Researcher: The antibody covers a helical face of our target, a DUF6573 family protein from the Bacillus cereus group, along with an adjoining loop and strands.

The target sequence is MNSLFGPAIHTYTRAEAIADGSLIDISNTAKEAGITIPIAITKRVFDFMVDNESEKDPVAMDWKTYDICSMLVYAAKRLPGNSEMLYPIVRICNGEESNVNLKATILGGDNGEPVFTVSLPDED

The starting heavy and light variable domains are VH: EVQLVESGGGLVQPGGSLRLSCAASGFTSRYSVMHWVRQAPGKGLEWVAGIFTYFDDTYYADSVKGRFTISADTSKNTAYLQMNSLRAEDTAVYYCAREERFGGKRISYWGQGTLVTVSS VL: DIQMTQSPSSLSASVGDRVTITCRASQFGIFTTPAWYQQKPGKAPKLLIYGIDSLESGVPSRFSGSGSGTDFTLTISSLQPEDFATYYCQQSPLDTSTFGQGTKVEIK

Here is the predicted structure of the unmutated complex.
Amino acid sequence: MNSLFGPAIHTYTRAEAIADGSLIDISNTAKEAGITIPIAITKRVFDFMVDNESEKDPVAMDWKTYDICSMLVYAAKRLPGNSEMLYPIVRICNGEESNVNLKATILGGDNGEPVFTVSLPDED
Amino acid sequence: EVQLVESGGGLVQPGGSLRLSCAASGFTSRYSVMHWVRQAPGKGLEWVAGIFTYFDDTYYADSVKGRFTISADTSKNTAYLQMNSLRAEDTAVYYCAREERFGGKRISYWGQGTLVTVSS
Amino acid sequence: DIQMTQSPSSLSASVGDRVTITCRASQFGIFTTPAWYQQKPGKAPKLLIYGIDSLESGVPSRFSGSGSGTDFTLTISSLQPEDFATYYCQQSPLDTSTFGQGTKVEIK
């Protein structure tokens, strides 16, 4: 009797995570902040930091995305050499500001290239 | 209607002091980086100092470190450059400048410049 | 610190020419995305290109930026009379900033 799942299990890739929305590619916005390698945020970061208002304002969402990138660069210049770091950022939601931390990791992508992933500190 | 206006330039003797001001208007971002960039007569642009007002972090070119102090008064939307122990090579037009967005090297806003002349 | 070296220091060109100016960073960095500025005599610099290849609002489309690694280029596809000026690249992260020494574009 043949297996219902066939002969091989596909490995879940970064490209698939971006395609299904588990990661959101922010590399275009990151270029202005000076980031030259691919960068993505988790869905949880996106919902918490970027798409956190009932009314969608693309300009405001771009600014929130940009701040994730620029504060990463600021922190990375102060804490060189680690593959993982926490960094502070101001979260804006419904006009309220709060201080939160994000986690940035630099690891190999699908082809071994260096990539950034930004997640909440409690993710994983 | 974003504007940057420098003031405080003038003639000063070597070893003297001068304070430049940069009044900013029309800016709304909480993350602000103000820069001073100078240009000696017939020479290229030289970055002098920067301040990230959110954390009050200051940065200096090696050529001015220890002699110049950048500061800001966010309640007046004004940045300052205190220049001490001035030398002839500090003679330049001093521009204040501001990034469009923090850290992006998108310096979209420049003042008119103020001339500082250091001579005996 | 990353130093930015521009080439050439000056050039002569005619209206309609394609002009290429290069800027080389002294070392590779994952935070290396230069900007390009134009300056005319007696005026403040004007931003043209940021983030390697992004065109600032109001800048003509004949200006373009490109590059990767340590080598970056400003291109003017068809030089106009108002483009005779000095051009600067700028690179460096937040904490320090470095301009290239400039490239003067003169009428032939």
């Amino acid at each position: 009797m043949n297996s219902l799942f066939g002969p091989a299990i596909h490995t879940y890739t970064r490209a698939e995570a971006i395609a299904d929305g588990s990661l959101i590619d922010i590399s275009n916005t990151a270029k202005e902040a000076g980031i030259t390698i691919p960068i993505a945020i988790t869905k949880r970061v996106f919902d918490f930091m970027v798409d956190n208002e009932s009314e969608k304002d693309p300009v405001a969402m771009d600014w929130k995305t940009y701040d994730i990138c620029s504060m990463l660069v600021y922190a990375a210049k102060r804490l060189p050499g680690n593959s993982e770091m926490l960094y502070p950022i101001v979260r804006i939601c419904n006009g309220e500001e709060s201080n939160v931390n994000l986690k940035a990791t630099i690891l190999g992508g699908d082809n071994g290239e260096p990539v950034f992933t930004v997640s909440l500190p409690d993710e994983d | 209607e974003v504007q940057l206006v420098e003031s405080g330039g003038g003639l000063v003797q070597p070893g003297g002091s001068l304070r430049l001001s940069c009044a900013a208007s029309g800016f709304t971002s909480r993350y602000s980086v103000m820069h001073w960039v100078r240009q000696a007569p017939g020479k290229g642009l030289e970055w002098v100092a920067g301040i990230f007002t959110y954390f009050d972090d200051t940065y200096y070119a090696d050529s001015v470190k220890g002699r110049f102090t950048i500061s800001a008064d966010t309640s007046k939307n004004t940045a300052y450059l205190q220049m001490n122990s001035l030398r002839a090579e500090d003679t330049a037009v001093y521009y204040c400048a501001r990034e469009e967005r923090f850290g992006g090297k998108r310096i979209s806003y420049w003042g008119q410049g103020t001339l500082v002349t250091v001579s005996s | 610190d990353i130093q930015m070296t521009q080439s050439p220091s000056s050039l002569s060109a005619s209206v309609g020419d394609r002009v290429t100016i290069t800027c080389r960073a002294s070392q590779f960095g994952i935070f290396t995305t230069p900007a390009w500025y134009q300056q005319k005599p007696g005026k403040a610099p004007k931003l043209l290109i940021y983030g390697i290849d992004s065109l600032e609002s109001g800048v003509p489309s004949r200006f373009s930026g490109s590059g990767s690694g340590t080598d970056f280029t400003l291109t003017i596809s068809s030089l106009q009379p108002e483009d005779f000026a000095t051009y600067y690249c700028q690179q460096s992260p937040l904490d320090t900033s470095t301009f290239g020494q400039g490239t003067k574009v003169e009428i032939k």

Modeller: Numbering is sequential along each chain. Every structure and outcome here is computed, with no experiment behind it.

Researcher: Is light G51W with light D53N a predicted upgrade or downgrade?

Modeller: A large downgrade, with no reliable pose. In CDR-L2, G51 grazes target K31 and D53 forms a salt bridge with it. Added bulk or lost charge could be responsible.

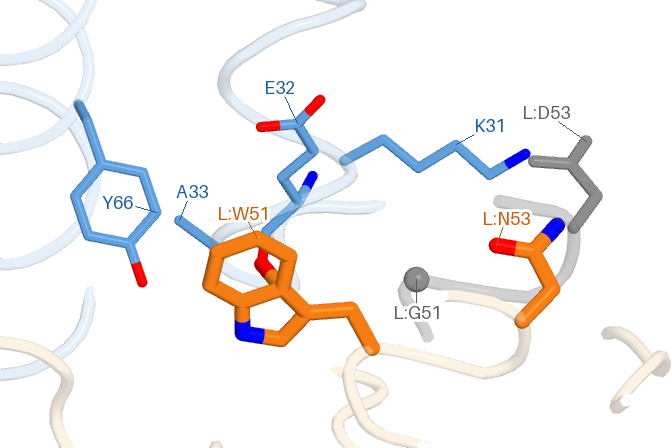
Light G51W and D53N near target K31, E32 and Y66, with old side chains gray, new ones orange and the target blue. Throughout, dashed lines are the polar contacts of just the one model drawn; the text counts only contacts that most of the models share.

Researcher: Do heavy F52I and light P34Y make the modelled binder less effective?

Modeller: No, more effective, so this becomes the working design. In CDR-H2, the smaller I52 keeps target Y74 but gives up M71. Light 34 has no steady contact either way. Heavy D57 now rests against Y74, while heavy Y31 loses target D67 and V90. Neither edit can be credited alone.

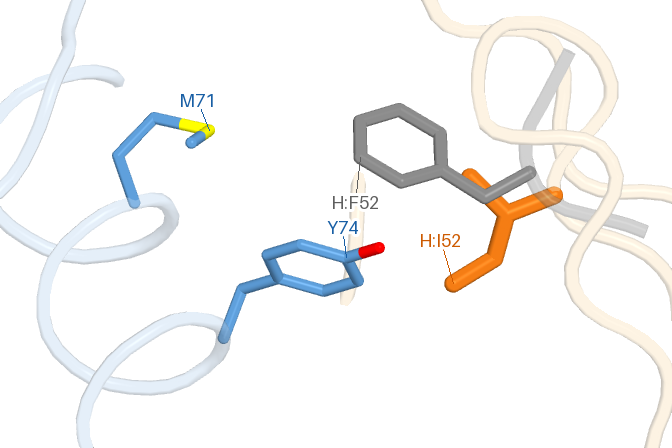
Heavy F52I beside target M71 and Y74.

Researcher: What's the predicted effect of heavy R30S, R101Y and F102Y with light L94I?

Modeller: Negative. The pose shifts. S30 loses the arginine's salt bridge to target E97, and in CDR-H3, Y101 loses those to E32 and D62. Y102 leaves S70, M71 and Y74 for W63, while I94 moves from K77 to Y74. Lost charge pairing plausibly contributes.

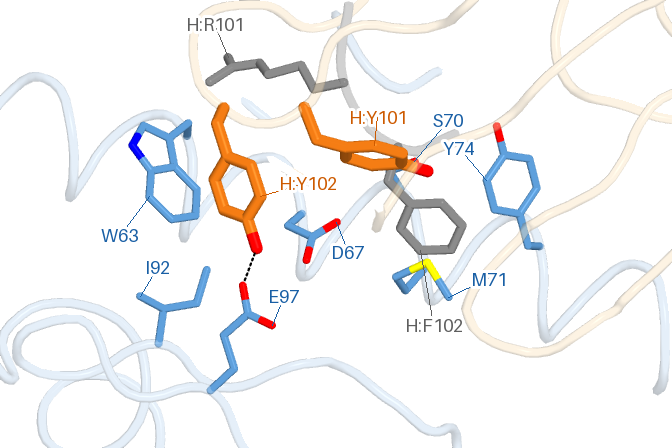
Heavy R101Y and F102Y near target W63, D67 and Y74, with the old binder laid onto the new pose.

Researcher: Should heavy R101S with G104V bind worse than the working design?

Modeller: Yes, far worse in prediction, without a dependable pose. R101 bridges target E32 and D62 while lying against W63 and Y66, which serine is too short to do. Valine might also disturb the backbone hydrogen bond from G104 to Y66.

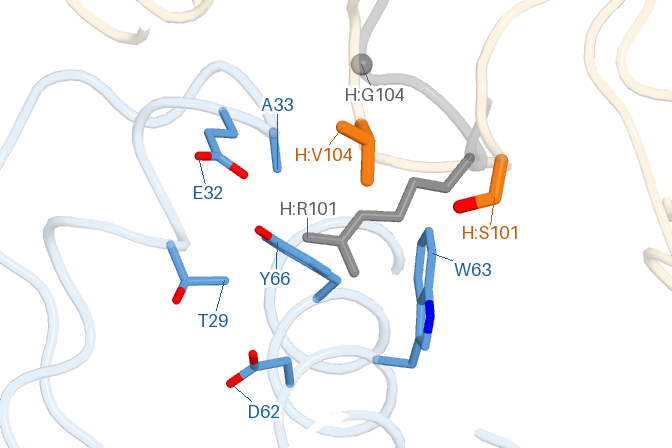
Heavy R101S and G104V near target E32, D62, W63 and Y66.

Researcher: Is predicted binding impaired by heavy D57N and R101H?

Modeller: Yes, severely, and the placement is uncertain. D57 hydrogen-bonds to target Y74 and pairs with R78. Asparagine is neutral and histidine mostly so, which probably costs salt bridges at both sites.

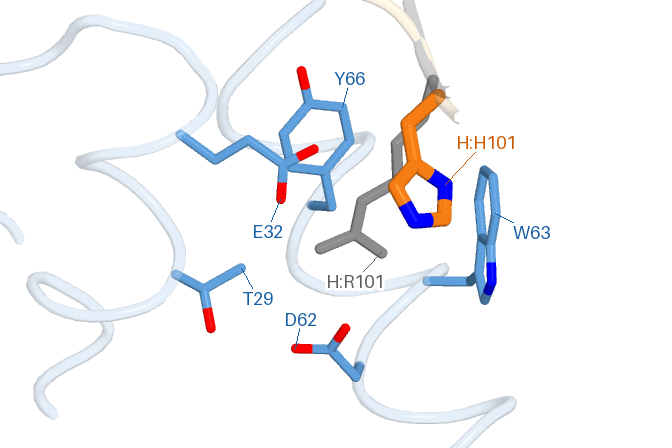
Heavy R101H near target E32, D62 and W63, laid onto the earlier pose.

Researcher: What would you anticipate from heavy R101H and G104D with light G51E and L94T?

Modeller: A steep predicted decline, with no trustworthy pose. Besides removing the arginine, this mutant puts acids near target E32, where they may be repelled, and shortens the leucine touching K77.

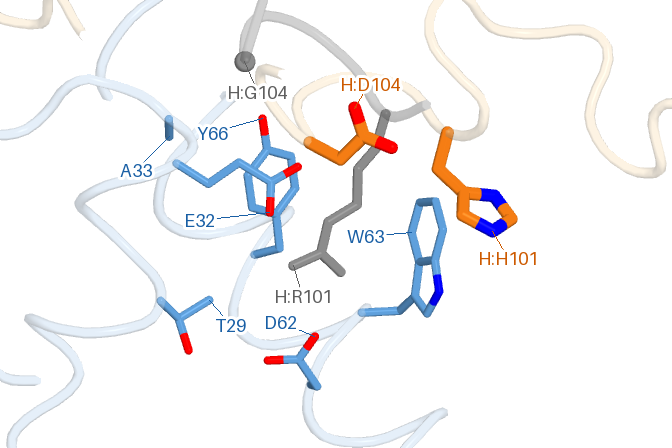
Heavy R101H and G104D near target E32, D62 and Y66, laid onto the earlier pose.

Researcher: Is heavy F55M with light I30T an upgrade or downgrade?

Modeller: A large predicted downgrade, with a shifted pose. F55 lies against target M71 and Y74, but methionine finds no steady partner. In CDR-L1, I30 touches I37 and F116 and hydrogen-bonds through its backbone to T36, whereas threonine only skims that loop. Both sites seem to suit substantial hydrophobic groups.

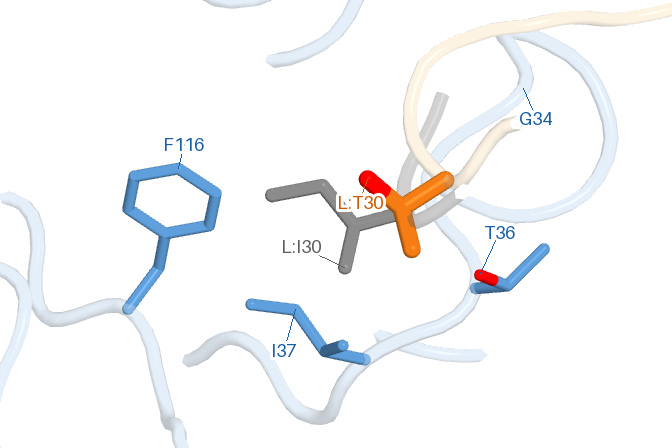
Light I30T near target T36, I37 and F116.

Researcher: Do heavy F55G and R101H make the binder less effective?

Modeller: Yes, much less in the model, which cannot place it reliably. Glycine removes the ring covering target M71 and Y74, and histidine lacks arginine's reach toward E32 and D62.

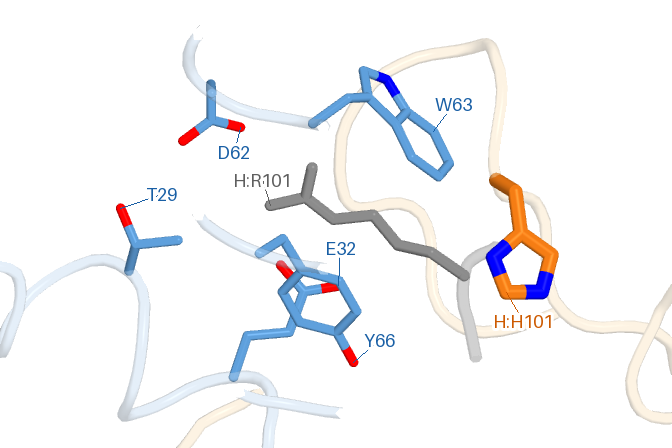
Heavy R101H near target E32, D62 and Y66, laid onto the earlier pose.

Researcher: What's the expected effect of heavy R30G with light D95E?

Modeller: Negative. G30, in CDR-H1, loses target V90 and the E97 salt bridge. The longer E95, in CDR-L3, still touches K77 but moves its salt bridge to R78. I suspect the uncompensated loss at 30, though it isn't isolated.

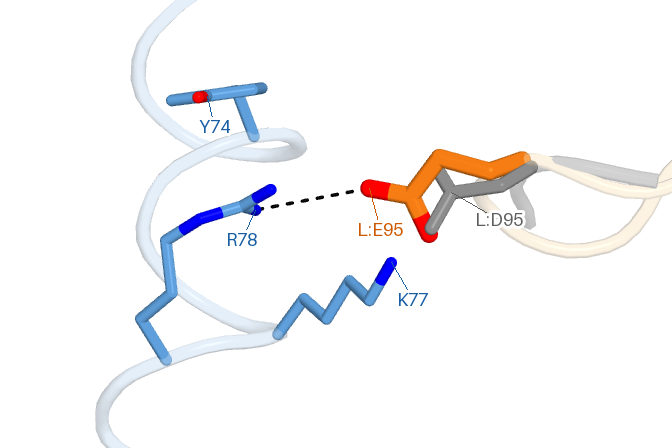
Light D95E near target Y74, K77 and R78.

Researcher: Would heavy F55W with R101G be expected to bind worse than the working design?

Modeller: Yes, far worse, with no convincing pose. Tryptophan may fit poorly against target M71 and Y74, but glycine's removal of the R101 side chain could be explanation enough.

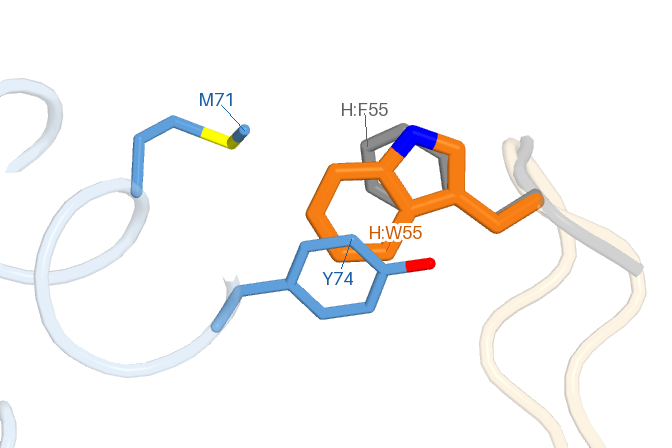
Heavy F55W beside target M71 and Y74, laid onto the earlier pose.

Researcher: Is predicted binding impaired by heavy T28I and light I52T?

Modeller: Not at all; it's enhanced, and both edits join the working design. Neither position contacts the target steadily, before or after. Heavy Y31 regains target D67, and heavy R101 adds a backbone hydrogen bond to Y66, so any benefit looks indirect.

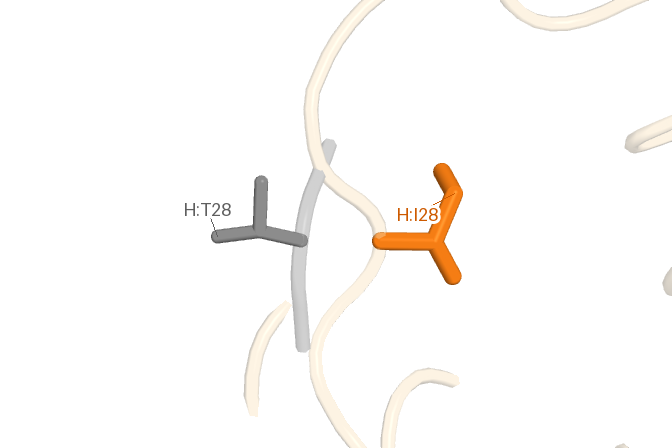
Heavy T28I, with no target residue close enough to draw.

Researcher: What do you anticipate from heavy R30V and F102W?

Modeller: A sharp predicted decline, leaving the pose unresolved. Valine cannot pair with target E97. F102 nestles against S70, M71 and Y74, with its backbone bonded to Y66, and tryptophan might crowd that spot.

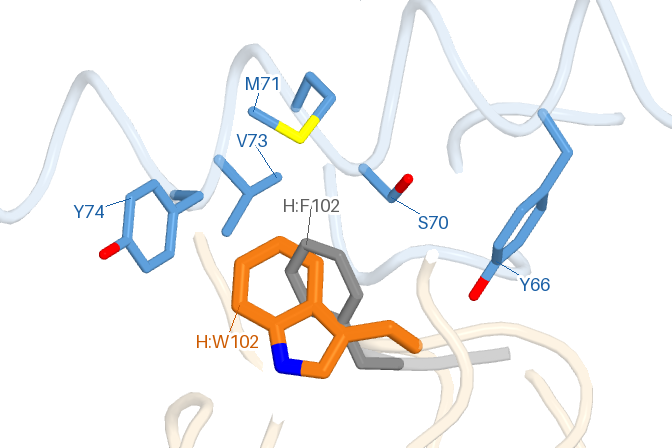
Heavy F102W near target Y66, S70, M71 and Y74.

Researcher: Is heavy R101Y with G103L a modelled upgrade or downgrade?

Modeller: A large downgrade. Y101 keeps target Y66 and hydrogen-bonds to D67, but loses the E32 and D62 salt bridges. L103, like the glycine, merely brushes the target. The pose shifts, and heavy F55 and D57 lose Y74. The new contacts apparently cannot compensate.

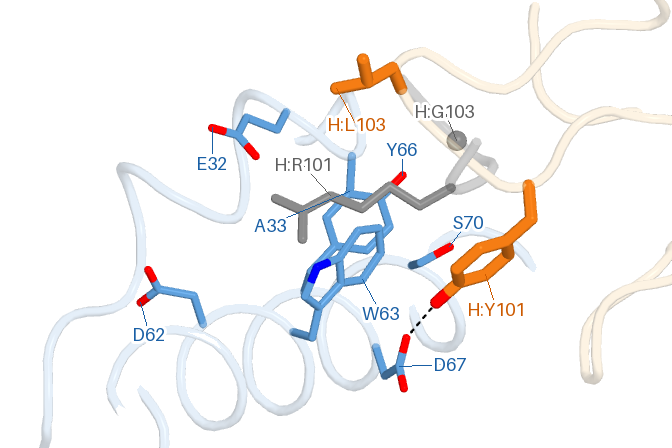
Heavy R101Y and G103L near target E32, D62, Y66 and D67.

Researcher: Do heavy K105G and I107L with light S54N and P93A make the binder less effective?

Modeller: No, more effective by prediction, and the working design takes them all. None has a steady contact, old or new. Light F28 gains target I37 and light T33 bonds to the K31 backbone, while heavy Y31 loses D67 and light I30 loses F116. The loops may settle differently, but the contacts single out no edit.

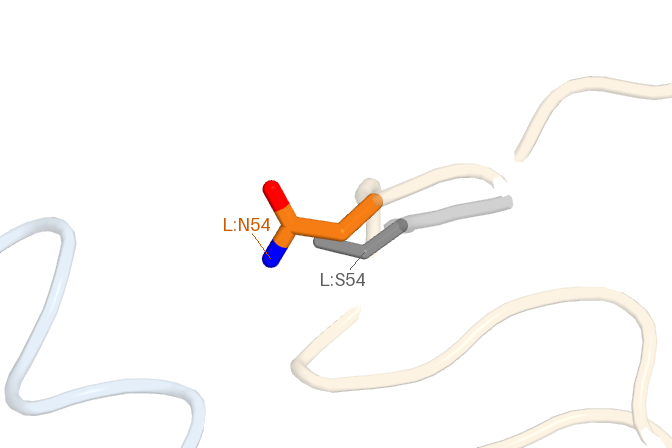
Light S54N, with no target residue close enough to draw.

Researcher: What's the predicted effect of heavy Y31L with light Y50G?

Modeller: Negative. Y31 only grazes target V90, and leucine makes no steady contact. The framework residue Y50 leans against E32, which glycine hardly reaches. Light N54 gains a hydrogen bond to E32, but heavy F102 loses M71. The missing Y50 ring may matter.

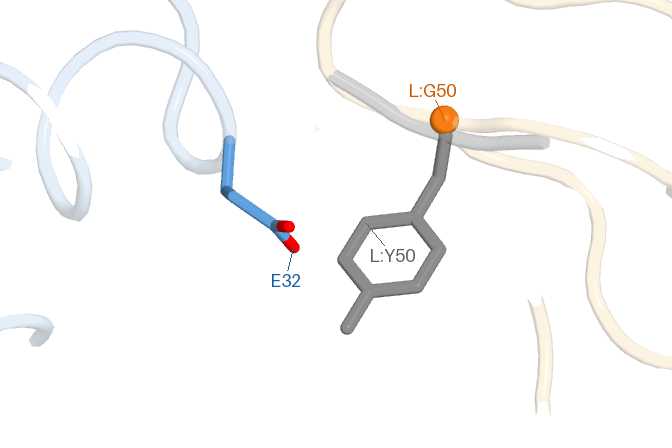
Light Y50G beside target E32.

Researcher: Should heavy F102Y with light L94F bind worse than the working design?

Modeller: No, about the same in prediction, so the working design stays. Y102 trades target M71 and Y74 for Y66 and D67, adding hydrogen bonds to D67 and S70. F94 gives up K77 but covers S70, V73 and Y74. The exchanges appear to balance.

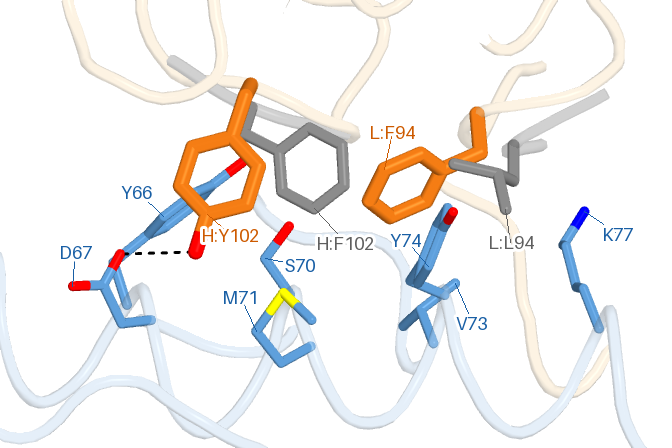
Heavy F102Y and light L94F near target D67, S70, V73 and Y74.

Researcher: Is modelled binding impaired by heavy R101H and R106G?

Modeller: Yes, greatly. H101 still touches target W63 and Y66 and bonds to D67, but its salt bridges disappear, as does the one from R106 to E32. Heavy F102 also loses its backbone bond to Y66. Covering the aromatic residues without pairing the acids seems insufficient.

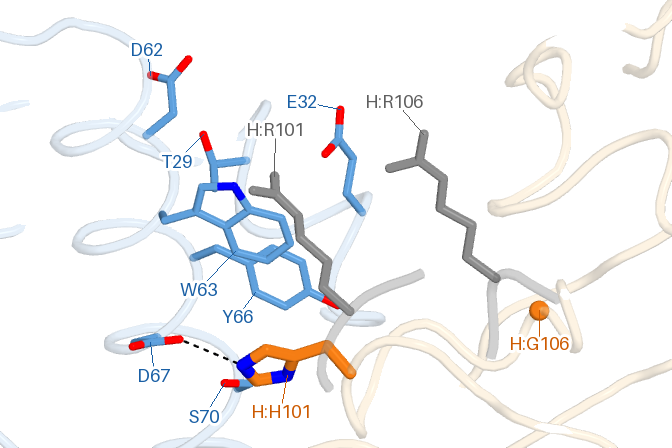
Heavy R101H and R106G near target E32, D62, W63 and Y66.

Researcher: Which design is best overall, and what does this target want?

Modeller: The best carries heavy T28I, F52I, K105G and I107L with light P34Y, I52T, S54N and P93A. Its interface is confidently modelled, and its predicted binding is far better than the start's.

Its sequences are VH: EVQLVESGGGLVQPGGSLRLSCAASGFISRYSVMHWVRQAPGKGLEWVAGIITYFDDTYYADSVKGRFTISADTSKNTAYLQMNSLRAEDTAVYYCAREERFGGGRLSYWGQGTLVTVSS VL: DIQMTQSPSSLSASVGDRVTITCRASQFGIFTTYAWYQQKPGKAPKLLIYGTDNLESGVPSRFSGSGSGTDFTLTISSLQPEDFATYYCQQSALDTSTFGQGTKVEIK

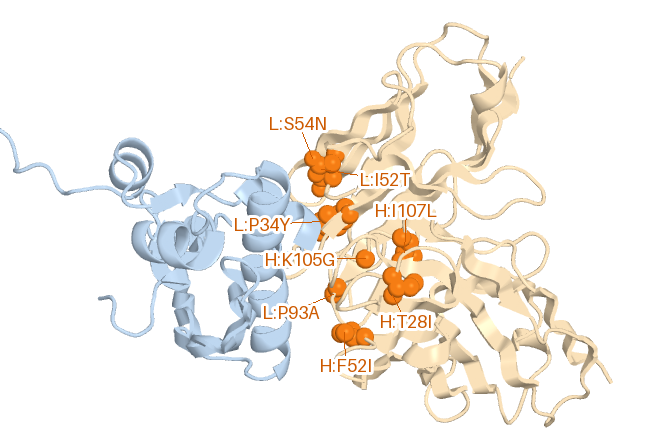
The whole final complex, with the target pale blue, the binder pale orange and changed side chains as orange spheres.

Modeller: The predictions favor matched charges: heavy R101 and R106 at the acidic patch of target E32 and D62, heavy R30 at E97, and aspartates at heavy 57, light 53 and light 95 facing R78, K31 and K77.

They also favor hydrophobic cover, with heavy I52, F55 and F102 and light L94 around target Y74, light Y50 against E32, and light F28, I30 and F31 along the I35 to I37 loop, held by backbone hydrogen bonds. Tyrosine at heavy 102 is tolerated alongside phenylalanine at light 94.

They disfavor replacing heavy R101 or R30, removing the rings at heavy 55 or light 50, and enlarging glycines at heavy 103, heavy 104 or light 51. Each of those edits comes with others, so individual blame remains an inference. The improved mutants keep the charged contacts and mostly change residues that have no steady hold on the target.